# Side-chain replacements in a minibinder against an NAD-dependent epimerase/dehydratase

The target is an NAD-dependent epimerase/dehydratase from Nocardioidaceae.

Target sequence: MTASLRRVKVLVTGSAGSIGRVVSLGLADRGHVVVGLDRVPQPDGEDGAWYTVDATDPDAVAAVFEEERVDAVVHLAGHPGEASLRDSLTSHVVSTGALLDAAVEHDVRRFVYASSNHAVGRTPRAGLGDDLLGTDVRPRPDTYYGVSKVAAEALLSLYADRHDIDAVACRIGSFLERPETMRQLATWLSHDDCVRMVEAALTAPAPGFAVLYGISRNTRAWWDLEPGRALGYEPQDDAEDFAASVAPGPADQAEAAHVGGPYATADLERPALDRSS

Starting binder sequence: MSEVVYVRFEDAEDGVSLAEVRKSDDPPSDDGLEAIFFKDGKIADMRVFYDFDDFLEYAREKYPNYKIER

The predicted pose of the binder on its target:
Amino acid sequence: MTASLRRVKVLVTGSAGSIGRVVSLGLADRGHVVVGLDRVPQPDGEDGAWYTVDATDPDAVAAVFEEERVDAVVHLAGHPGEASLRDSLTSHVVSTGALLDAAVEHDVRRFVYASSNHAVGRTPRAGLGDDLLGTDVRPRPDTYYGVSKVAAEALLSLYADRHDIDAVACRIGSFLERPETMRQLATWLSHDDCVRMVEAALTAPAPGFAVLYGISRNTRAWWDLEPGRALGYEPQDDAEDFAASVAPGPADQAEAAHVGGPYATADLERPALDRSS
Amino acid sequence: MSEVVYVRFEDAEDGVSLAEVRKSDDPPSDDGLEAIFFKDGKIADMRVFYDFDDFLEYAREKYPNYKIER
């Protein structure tokens, strides 16, 4: 079984962010080599190669690939939350395109993308009965952020077909140390399971273009884990272990109605994060 | 044990009476907060902020009669 556990050298974008730090440390602890890429400098106390680069700049991205010979990309970089349509497309789609182009040019054939549940966020829970929500539902974004994630998934699909690369989109749920809300008892992704998810996406034999839901093995999950398990993703943590400490809140019923929770309940015509730009 | 904060608004022109402020779970974000705003017990608005001071700056400007509850 040695082929399924081979060590990889991976470029992690968004490596200064919370997911990026957890993934980078976790992959390194498992014997992989991590090269960081972020708009900000390497955090104090962290080791390894680091590139302070804007991933939306294709020339800067290409220069990193000229210097570093990596086996795979884990693309986590992007503007968090809701922004204008233009800013969302620039942050999430232009950066993904720049990284995919560089990967093709340098024969990097594995690409793991931090997509989002918000790519299908307007999908209602009603009507499923006892069925789990699969990954083959139509695009149904709840936000401009979600629209950008749909578009990036389409780019992964195009490059997988055109250039014969393995591209895995992870529709991440709620990445938190622990669940804080009733919705998150279904949608939580633990830190340890996030590392397991990314490693599975990096090492799965020839997945082509694939999509999975990035959640832990939550007792209350209603998104199907089987697409991830088909790639070797075996989540170990369950948000139910925290259920006694999660208080009911006034948003619970509205958040339970759609994949995207609160983002699917109101008319969010404006950028959610525009106050911080 | 919970990092959820409730903020009450009095006499807001848009009828918003409450915000639930909590850690953002929208990947790849780990630094921000999300605030869910309620009117008549229903979600009316949602915004993301870099930190609680960013939220307070917004709240002071838009909702001058706010009070923090825990």
């Amino acid at each position: 079984m040695t082929a399924s556990l081979r060590r990889v050298k991976v470029l992690v974008t968004g490596s200064a962010g919370s997911i990026g730090r957890v993934v980078s440390l976790g992959l390194a602890d498992r014997g992989h080599v991590v090269v960081g890429l972020d708009r900000v400098p390497q955090p104090d106390g962290e080791d390894g190669a680091w590139y302070t680069v804007d991933a939306t700049d294709p020339d800067a991205v290409a220069a990193v690939f000229e210097e570093e010979r990596v086996d795979a990309v884990v693309h986590l970089a992007g503007h968090p939350g809701e922004a204008s349509l233009r800013d969302s497309l620039t942050s999430h789609v232009v950066s993904t395109g720049a990284l995919l182009d560089a990967a093709v040019e340098h024969d990097v054939r594995r690409f793991v993308y931090a997509s989002s549940n918000h790519a299908v966020g307007r999908t209602p829970r009603a009507g499923l009965g006892d069925d789990l929500l699969g990954t083959d539902v139509r695009p149904r974004p709840d936000t401009y952020y979600g629209v950008s994630k749909v578009a990036a998934e389409a780019l992964l699909s195009l490059y997988a077909d055109r250039h014969d690369i393995d591209a895995v989109a992870c529709r991440i749920g709620s990445f938190l140390e622990r669940p804080e809300t009733m919705r998150q008892l279904a949608t939580w992704l633990s830190h340890d399971d996030c590392v397991r998810m990314v490693e599975a996406a990096l090492t799965a034999p020839a997945p082509g273009f694939a999509v999975l839901y990035g959640i832990s093995r939550n007792t209350r999950a209603w998104w199907d884990l089987e697409p991830g398990r088909a790639l070797g993703y075996e989540p170990q943590d369950d948000a139910e272990d925290f259920a006694a400490s999660v208080a009911p809140g006034p948003a619970d019923q509205a958040e339970a109605a759609h994949v995207g929770g609160p983002y699917a309940t109101a008319d969010l015509e404006r950028p959610a994060l525009d106050r911080s730009s | 044990m919970s990092e959820v904060v409730y903020v009450r608004f009095e006499d807001a022109e848009d009828g918003v009476s409450l915000a639930e402020v909590r850690k953002s779970d929208d990947p790849p974000s780990d630094d921000g907060l999300e605030a869910i705003f309620f009117k008549d017990g229903k979600i009316a608005d949602m915004r993301v902020f870099y930190d609680f001071d960013d939220f307070l700056e917004y709240a002071r400007e838009k909702y001058p009669n706010y009070k923090i509850e825990r």

All effects on binding are inferred from computed structures of the complex and their interface scores, not from measurement.

1. The first candidate changes binder Met46 to Val and Val48 to Leu, both in the fourth strand, and ranks far higher than the starting design. Val46 keeps the packing against target Pro262 and Tyr263, though not Leu268. The longer Leu48 exchanges target Ala272 for Gly81 and Leu273, and binder Asp26 comes to rest against target Pro80. Redistributing nonpolar bulk along the strand probably improves the fit, although neither replacement can be credited alone. This candidate becomes the parent sequence, the running best on which further replacements are made and judged.

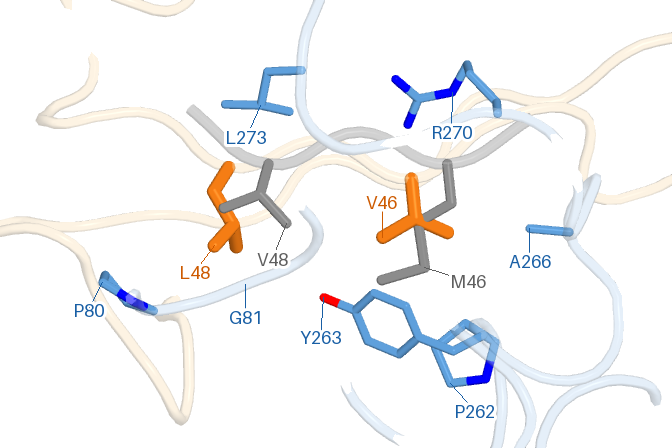
Binder Met46 to Val and Val48 to Leu, with old side chains in gray, new ones in orange, and target residues including Gly81, Pro262, Tyr263 and Leu273 in blue. These views use one predicted model apiece and draw its polar contacts as dashes; the description keeps to bonds found in a majority of the models.

2. With Asp26 to Glu in a loop and Phe38 to Tyr in the third strand, the binder scores below the parent sequence. Asp26 lies against target Pro80 and hydrogen-bonds to the Gly81 backbone, whereas the longer Glu26 bonds to target Ser116 and Tyr145. Tyr38 retains the packing on target Pro250 and Ala251 and adds a bond to the latter's backbone. The new bonds may not repay the cost of stripping water from polar groups.

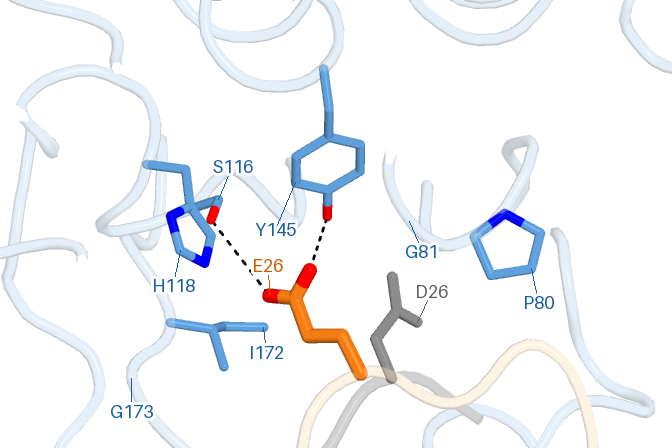
Binder Asp26 to Glu, shown with target Pro80, Gly81, Ser116 and Tyr145.

3. Three strand replacements, Lys23 to Leu, Glu34 to Pro and Ile43 to Asn, give a candidate that is far inferior by the score. In the parent sequence these positions supply, respectively, a salt bridge to target Glu180, a hydrogen bond to Tyr263, and packing against Ala254 and Pro262. The candidate cannot be placed reliably on the target, so its contacts are unknown. Each replacement removes the chemistry behind one of these interactions, and proline, lacking a backbone amide hydrogen, may also disturb the sheet.

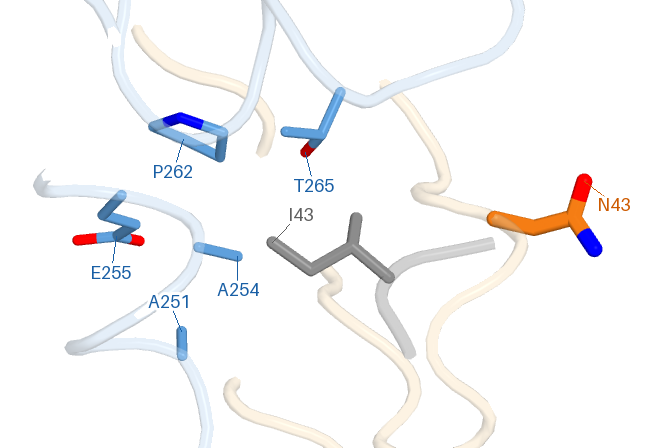
Binder Ile43 to Asn, laid onto the parent's pose near target Ala251, Ala254 and Pro262.

4. Changing Asp25 to Val, Pro28 to Asn and Val46 to Asp makes the binder rank far lower. In the parent's loop, Asp25 hydrogen-bonds to target Ser174 and Pro28 only grazes target Pro80, while on the strand Val46 covers target Pro262 and Tyr263. No dependable arrangement is predicted for the new complex. Plausible causes include the missing hydrogen-bond acceptor, a more flexible loop and a charge facing nonpolar rings.

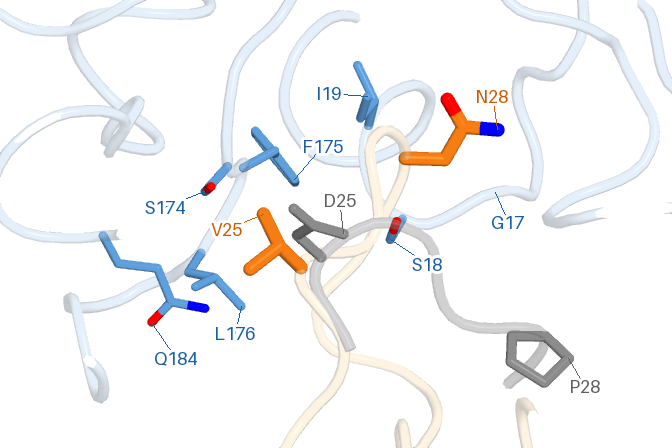
Binder Pro28 to Asn and Asp25 to Val, superimposed on the parent's pose beside target Ile19, Ser174, Phe175 and Leu176.

5. The candidate carrying the loop replacements Val4 to Glu and Tyr50 to Thr scores below the parent sequence. Position 4 only brushes target Glu180 in either form, and position 50 has no consistent partner in either model. Elsewhere, binder Asp26 leaves target Pro80 and bonds to His118, while binder Asp25 gains a bond to target Gln184. The contacts offer no clear explanation for the decline.

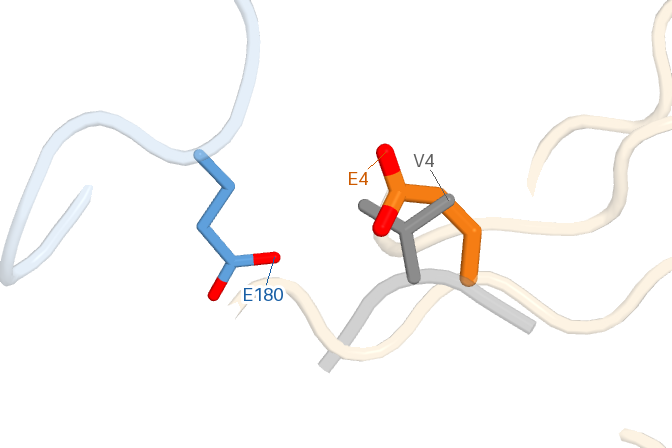
Binder Val4 to Glu, shown with target Glu180.

6. Glu20 to Asp, Leu48 to Val and Tyr58 to Gln together rank lower. Shortening binder position 48 gives up the packing against target Gly81 and Leu273 and leaves just a glancing contact with Tyr263. Asp20, in the second strand, avoids Glu20's close approach to the like-charged target Glu255, and position 58, in the helix, is marginal to begin with. The loss of leucine is the likeliest cause, in agreement with the first candidate, but it is not isolated.

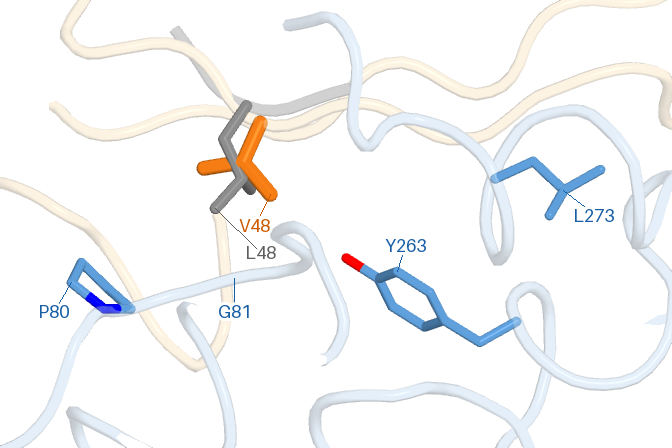
Binder Leu48 to Val among target Pro80, Gly81, Tyr263 and Leu273.

7. A binder with Arg22 to Lys, Glu34 to Leu and Ile43 to Met scores far below the parent sequence. Lys22 preserves the salt bridge to target Glu255. Leu34 lies against target Pro262 and Tyr263 but cannot hydrogen-bond to the tyrosine, and Met43 extends its packing to target Ala251 and Thr265. Wider nonpolar contact is evidently not enough here, perhaps because the Glu34 bond matters or because isoleucine supports the strand better.

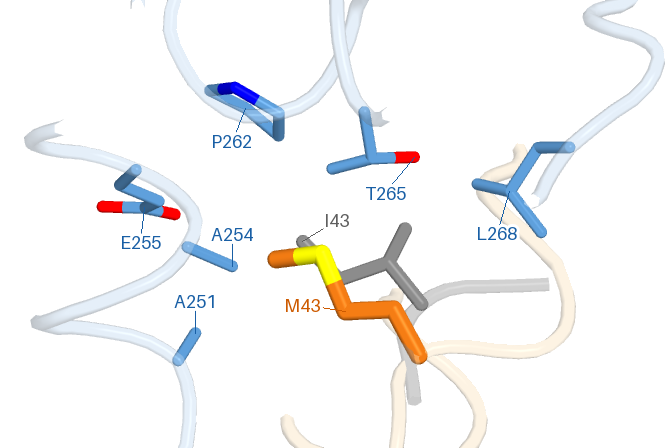
Binder Ile43 to Met beside target Ala251, Ala254, Pro262 and Thr265.

8. The adjacent loop replacements Asp26 to Met and Pro27 to Ser are together superior by the score. Met26 gives up the hydrogen bond to the target Gly81 backbone and instead packs among Gly81, Glu82, Thr143, Tyr145 and Tyr263. Ser27 settles against target Pro80 and Tyr145, where proline made only faint contact with the target. A flexible, uncharged side chain appears to suit this tyrosine-lined recess, and removing proline may help the loop conform to it. Both replacements enter the parent sequence.

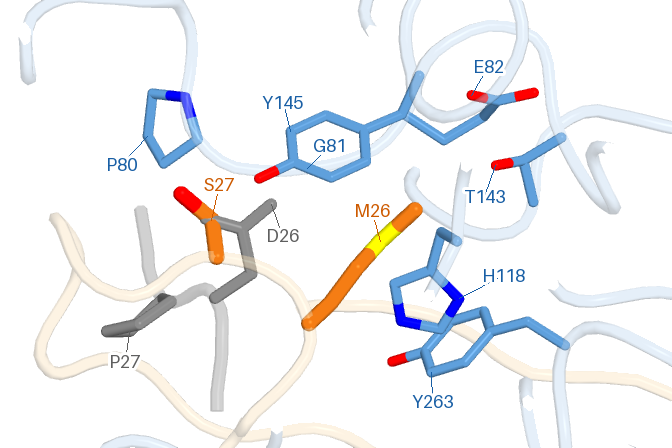
Binder Asp26 to Met and Pro27 to Ser, with the old binder laid onto the new pose near target Pro80, Thr143, Tyr145 and Tyr263.

9. Introducing Asp25 to Lys and Ile36 to Arg yields a candidate that ranks far lower. In the parent sequence, Asp25 hydrogen-bonds to target Ser174 and Gln184 and pairs with Arg183, while Ile36, in the third strand, rests on target Pro262. The prediction finds no trustworthy placement for this candidate. Lysine would presumably be repelled by target Arg183, and arginine is a poor match for a nonpolar proline ring.

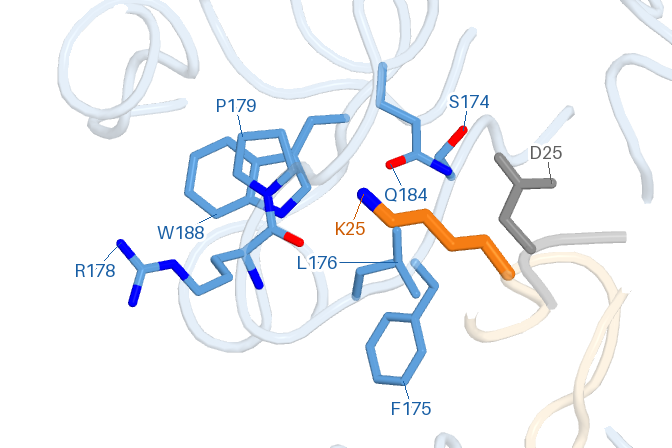
Binder Asp25 to Lys, overlaid on the parent's pose with target Ser174, Leu176 and Gln184.

10. With Met26 to Asp and Tyr50 to Thr, the binder is far inferior by the score. The broad packing of Met26 shrinks to a hydrogen bond between Asp26 and target Tyr145. Tyr50, which in the present parent leans on target Arg275, gives way to a threonine with no lasting contact. Emptying the recess probably accounts for much of the drop, although Thr50 also appears in the lower-ranked fifth candidate and may contribute.

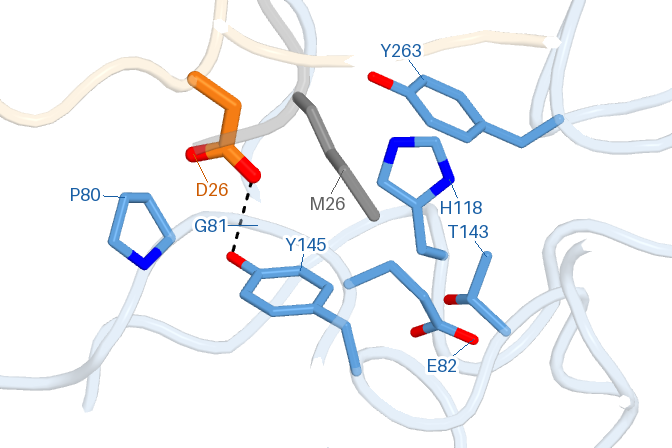
Binder Met26 to Asp among target Gly81, Glu82, Thr143, Tyr145 and Tyr263.

11. The combination of Val4 to Ile, Ser29 to Asn and Asp45 to Asn scores above the parent sequence. Where Ser29 only skims the surface, the longer Asn29 hydrogen-bonds to the backbone of target Leu76, and nearby binder Asp31 gains a bond to target Ser18. Asn45 forfeits a salt bridge to target Arg270, but binder Arg47 also ceases to sit near that like charge. Ile4 stays peripheral. Firmer anchoring of the loop is a reasonable, though untested, explanation. All three replacements are carried forward.

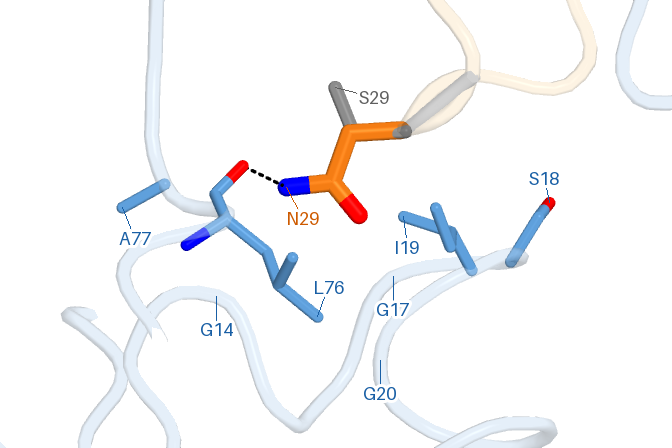
Binder Ser29 to Asn, shown with target Gly14, Ser18, Leu76 and Ala77.

12. Asp25 to His, Met26 to Thr and Ala44 to Tyr produce a candidate that ranks far lower. His25 still lies against target Ser174 and Leu176 but lacks the aspartate's hydrogen bonds and salt bridge. Thr26 scarcely reaches target Pro80, and Tyr44 adds only a light touch on target Leu268. The binder shifts, and its Ser27 leaves target Pro80 and Tyr145, which suggests that the loop has lost two anchors at once.

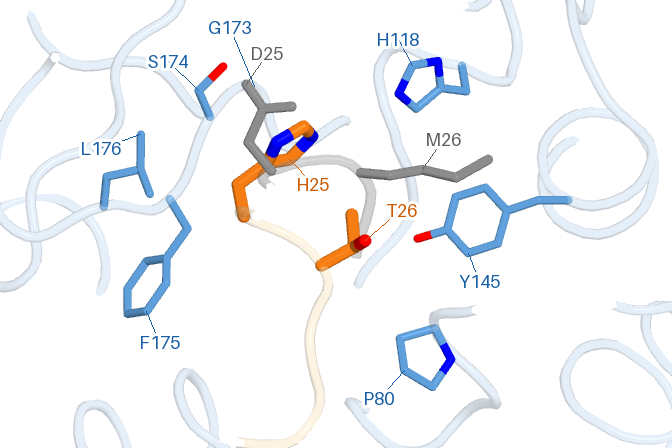
Binder Asp25 to His and Met26 to Thr near target Pro80, Tyr145, Ser174 and Leu176.

13. After the changes Asp30 to Asn and Glu34 to Lys, the binder is inferior by the score. Neutral Asn30 loses both the salt bridge to target Arg275 and the packing on Pro80. Lys34 stays against target Tyr263 without hydrogen-bonding to it, and binder Met26 slips from target Glu82 and Thr143. Either carboxylate, or both, may help to hold this region in place.

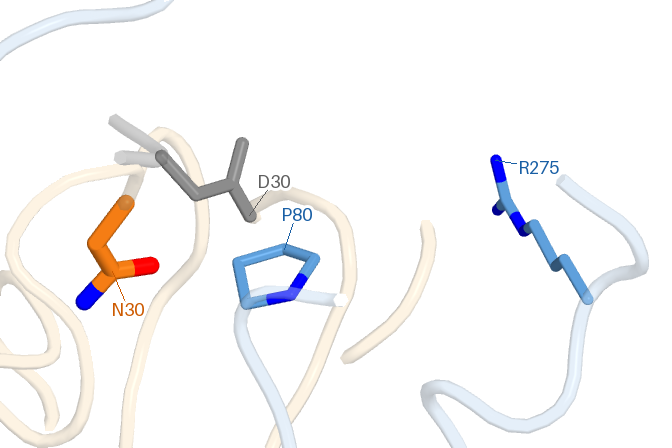
Binder Asp30 to Asn, shown with target Pro80 and Arg275.

14. The candidate with Ser27 to Asn, Ile43 to Phe and Val46 to Met scores far below the parent sequence. Asn27 keeps the serine's packing and adds bonds to the backbone of target His79 and Pro80. Phe43 trades target Ala254 for Leu268, and Met46 meets the same residues as valine. Meanwhile binder Asp25 loses target Leu176, and binder Met26 loses target Thr143. The larger side chains may unsettle the fit, but these modest changes do not explain so large a fall.

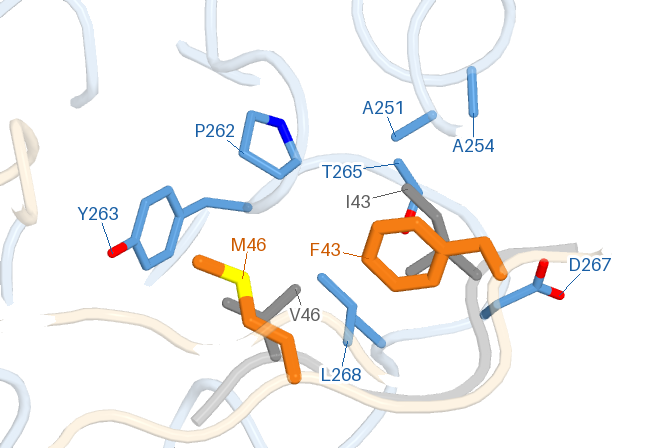
Binder Val46 to Met and Ile43 to Phe beside target Ala254, Pro262, Tyr263 and Leu268.

15. With Tyr50 to Phe and Asp54 to Glu, the candidate ranks about level with the parent sequence. Phe50 rests on target Arg275 as tyrosine does, suggesting that the ring suffices without its hydroxyl. Position 54, in the binder's helix, has no persistent target contact with either acid. The parent sequence is retained.

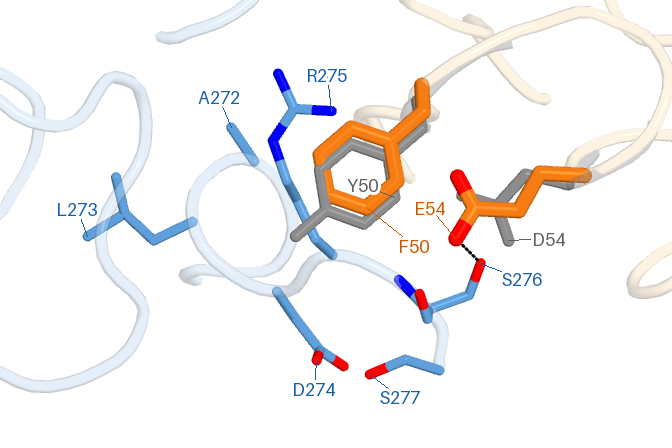
Binder Tyr50 to Phe and Asp54 to Glu alongside the target segment from Ala272 to Ser277.

16. Met26 to Asp, Asn29 to Ser and Phe52 to Met leave the binder far inferior by the score. Asp26 again offers only a hydrogen bond to target Tyr145, and Ser29 loses the link to target Leu76. Position 52 makes no regular contact before or after. The binder moves on the target, and its Ser27 parts from target Pro80 and Tyr145, consistent with Met26 and Asn29 helping to seat the loop.

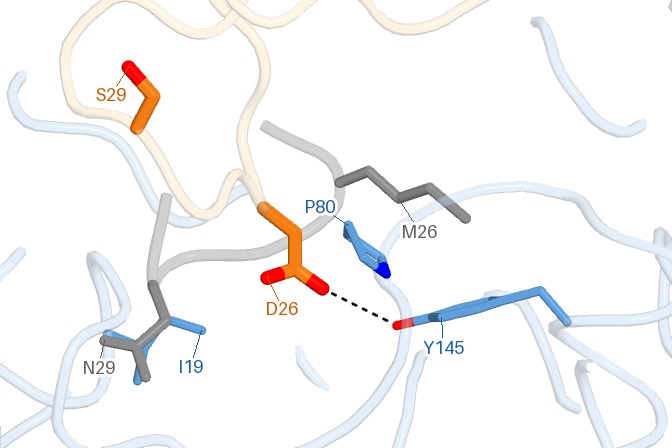
Binder Met26 to Asp and Asn29 to Ser, with the old binder laid onto the new pose near target Ile19, Pro80 and Tyr145.

17. A candidate combining Asn29 to His, Asp30 to Tyr and Val46 to Glu ranks far lower. His29 keeps the bond to target Leu76 and adds others to Tyr145 and Lys149. Tyr30 lies on target Pro80 and Leu273 but cannot form the salt bridge to Arg275. Glu46 bonds to target Tyr263 while abandoning Pro262 and Leu268, and binder Asp31 loses target Ser18. The missing ion pair and the charge on a nonpolar patch probably outweigh the added bonds.

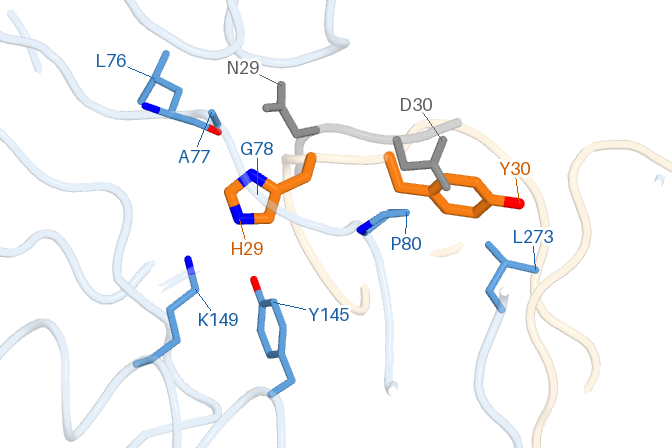
Binder Asn29 to His and Asp30 to Tyr among target Leu76, Pro80, Tyr145, Lys149 and Leu273.

The best design overall is the eleventh candidate, which ranks far higher than the start and has a confidently predicted interface. It carries Val4 to Ile, Asp26 to Met, Pro27 to Ser, Ser29 to Asn, Asp45 to Asn, Met46 to Val and Val48 to Leu.

Final binder sequence: MSEIVYVRFEDAEDGVSLAEVRKSDMSPNDDGLEAIFFKDGKIANVRLFYDFDDFLEYAREKYPNYKIER

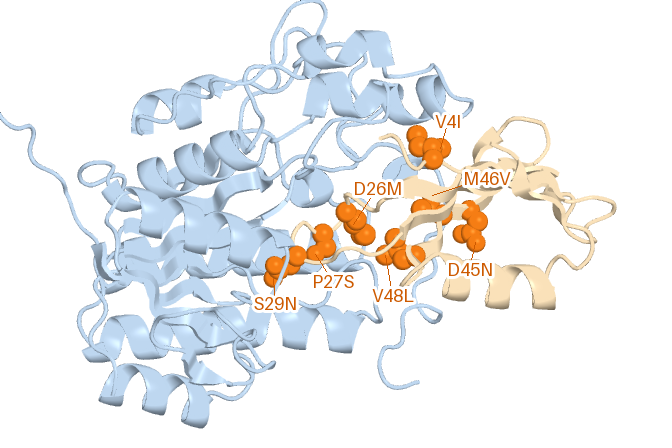
The whole final complex, with the target in pale blue, the binder in pale orange and the side chains that differ from the start as orange spheres.

Against this target, the predictions favor a closely fitted loop at binder positions 25 to 31. They favor aspartate at 25, facing target Ser174, Arg183 and Gln184, and a long nonpolar methionine at 26, against target Tyr145 and Tyr263. A small serine follows at 27, then a proline at 28 that rests on target Ile19, Ile172 and Phe175. Binder Asn29, Asp30 and Asp31 complete the loop with polar links to target Leu76, Arg275 and Ser18, respectively.

On the sheet, the predictions favor branched nonpolar side chains: binder Ile36, Ile43 and Val46 around target Pro262, and binder Leu48 reaching target Gly81 and Leu273. Binder Glu34 bonds to target Tyr263, and binder Arg22 and Lys23 pair with target Glu255 and Glu180. Aromatic rings at binder positions 6 and 38 cover target Pro250, and either tyrosine or phenylalanine at 50 serves against target Arg275.

The predictions disfavor removing the acids at binder positions 25, 30 and 34, placing short or acidic residues at 26, putting charges at 36 or 46, replacing Ile43 and shortening Leu48. Because the replacements come in groups, each of these preferences is an inference. Added contacts often accompany a lower rank when established ones are lost, so a replacement is best weighed by what it displaces as well as by what it adds.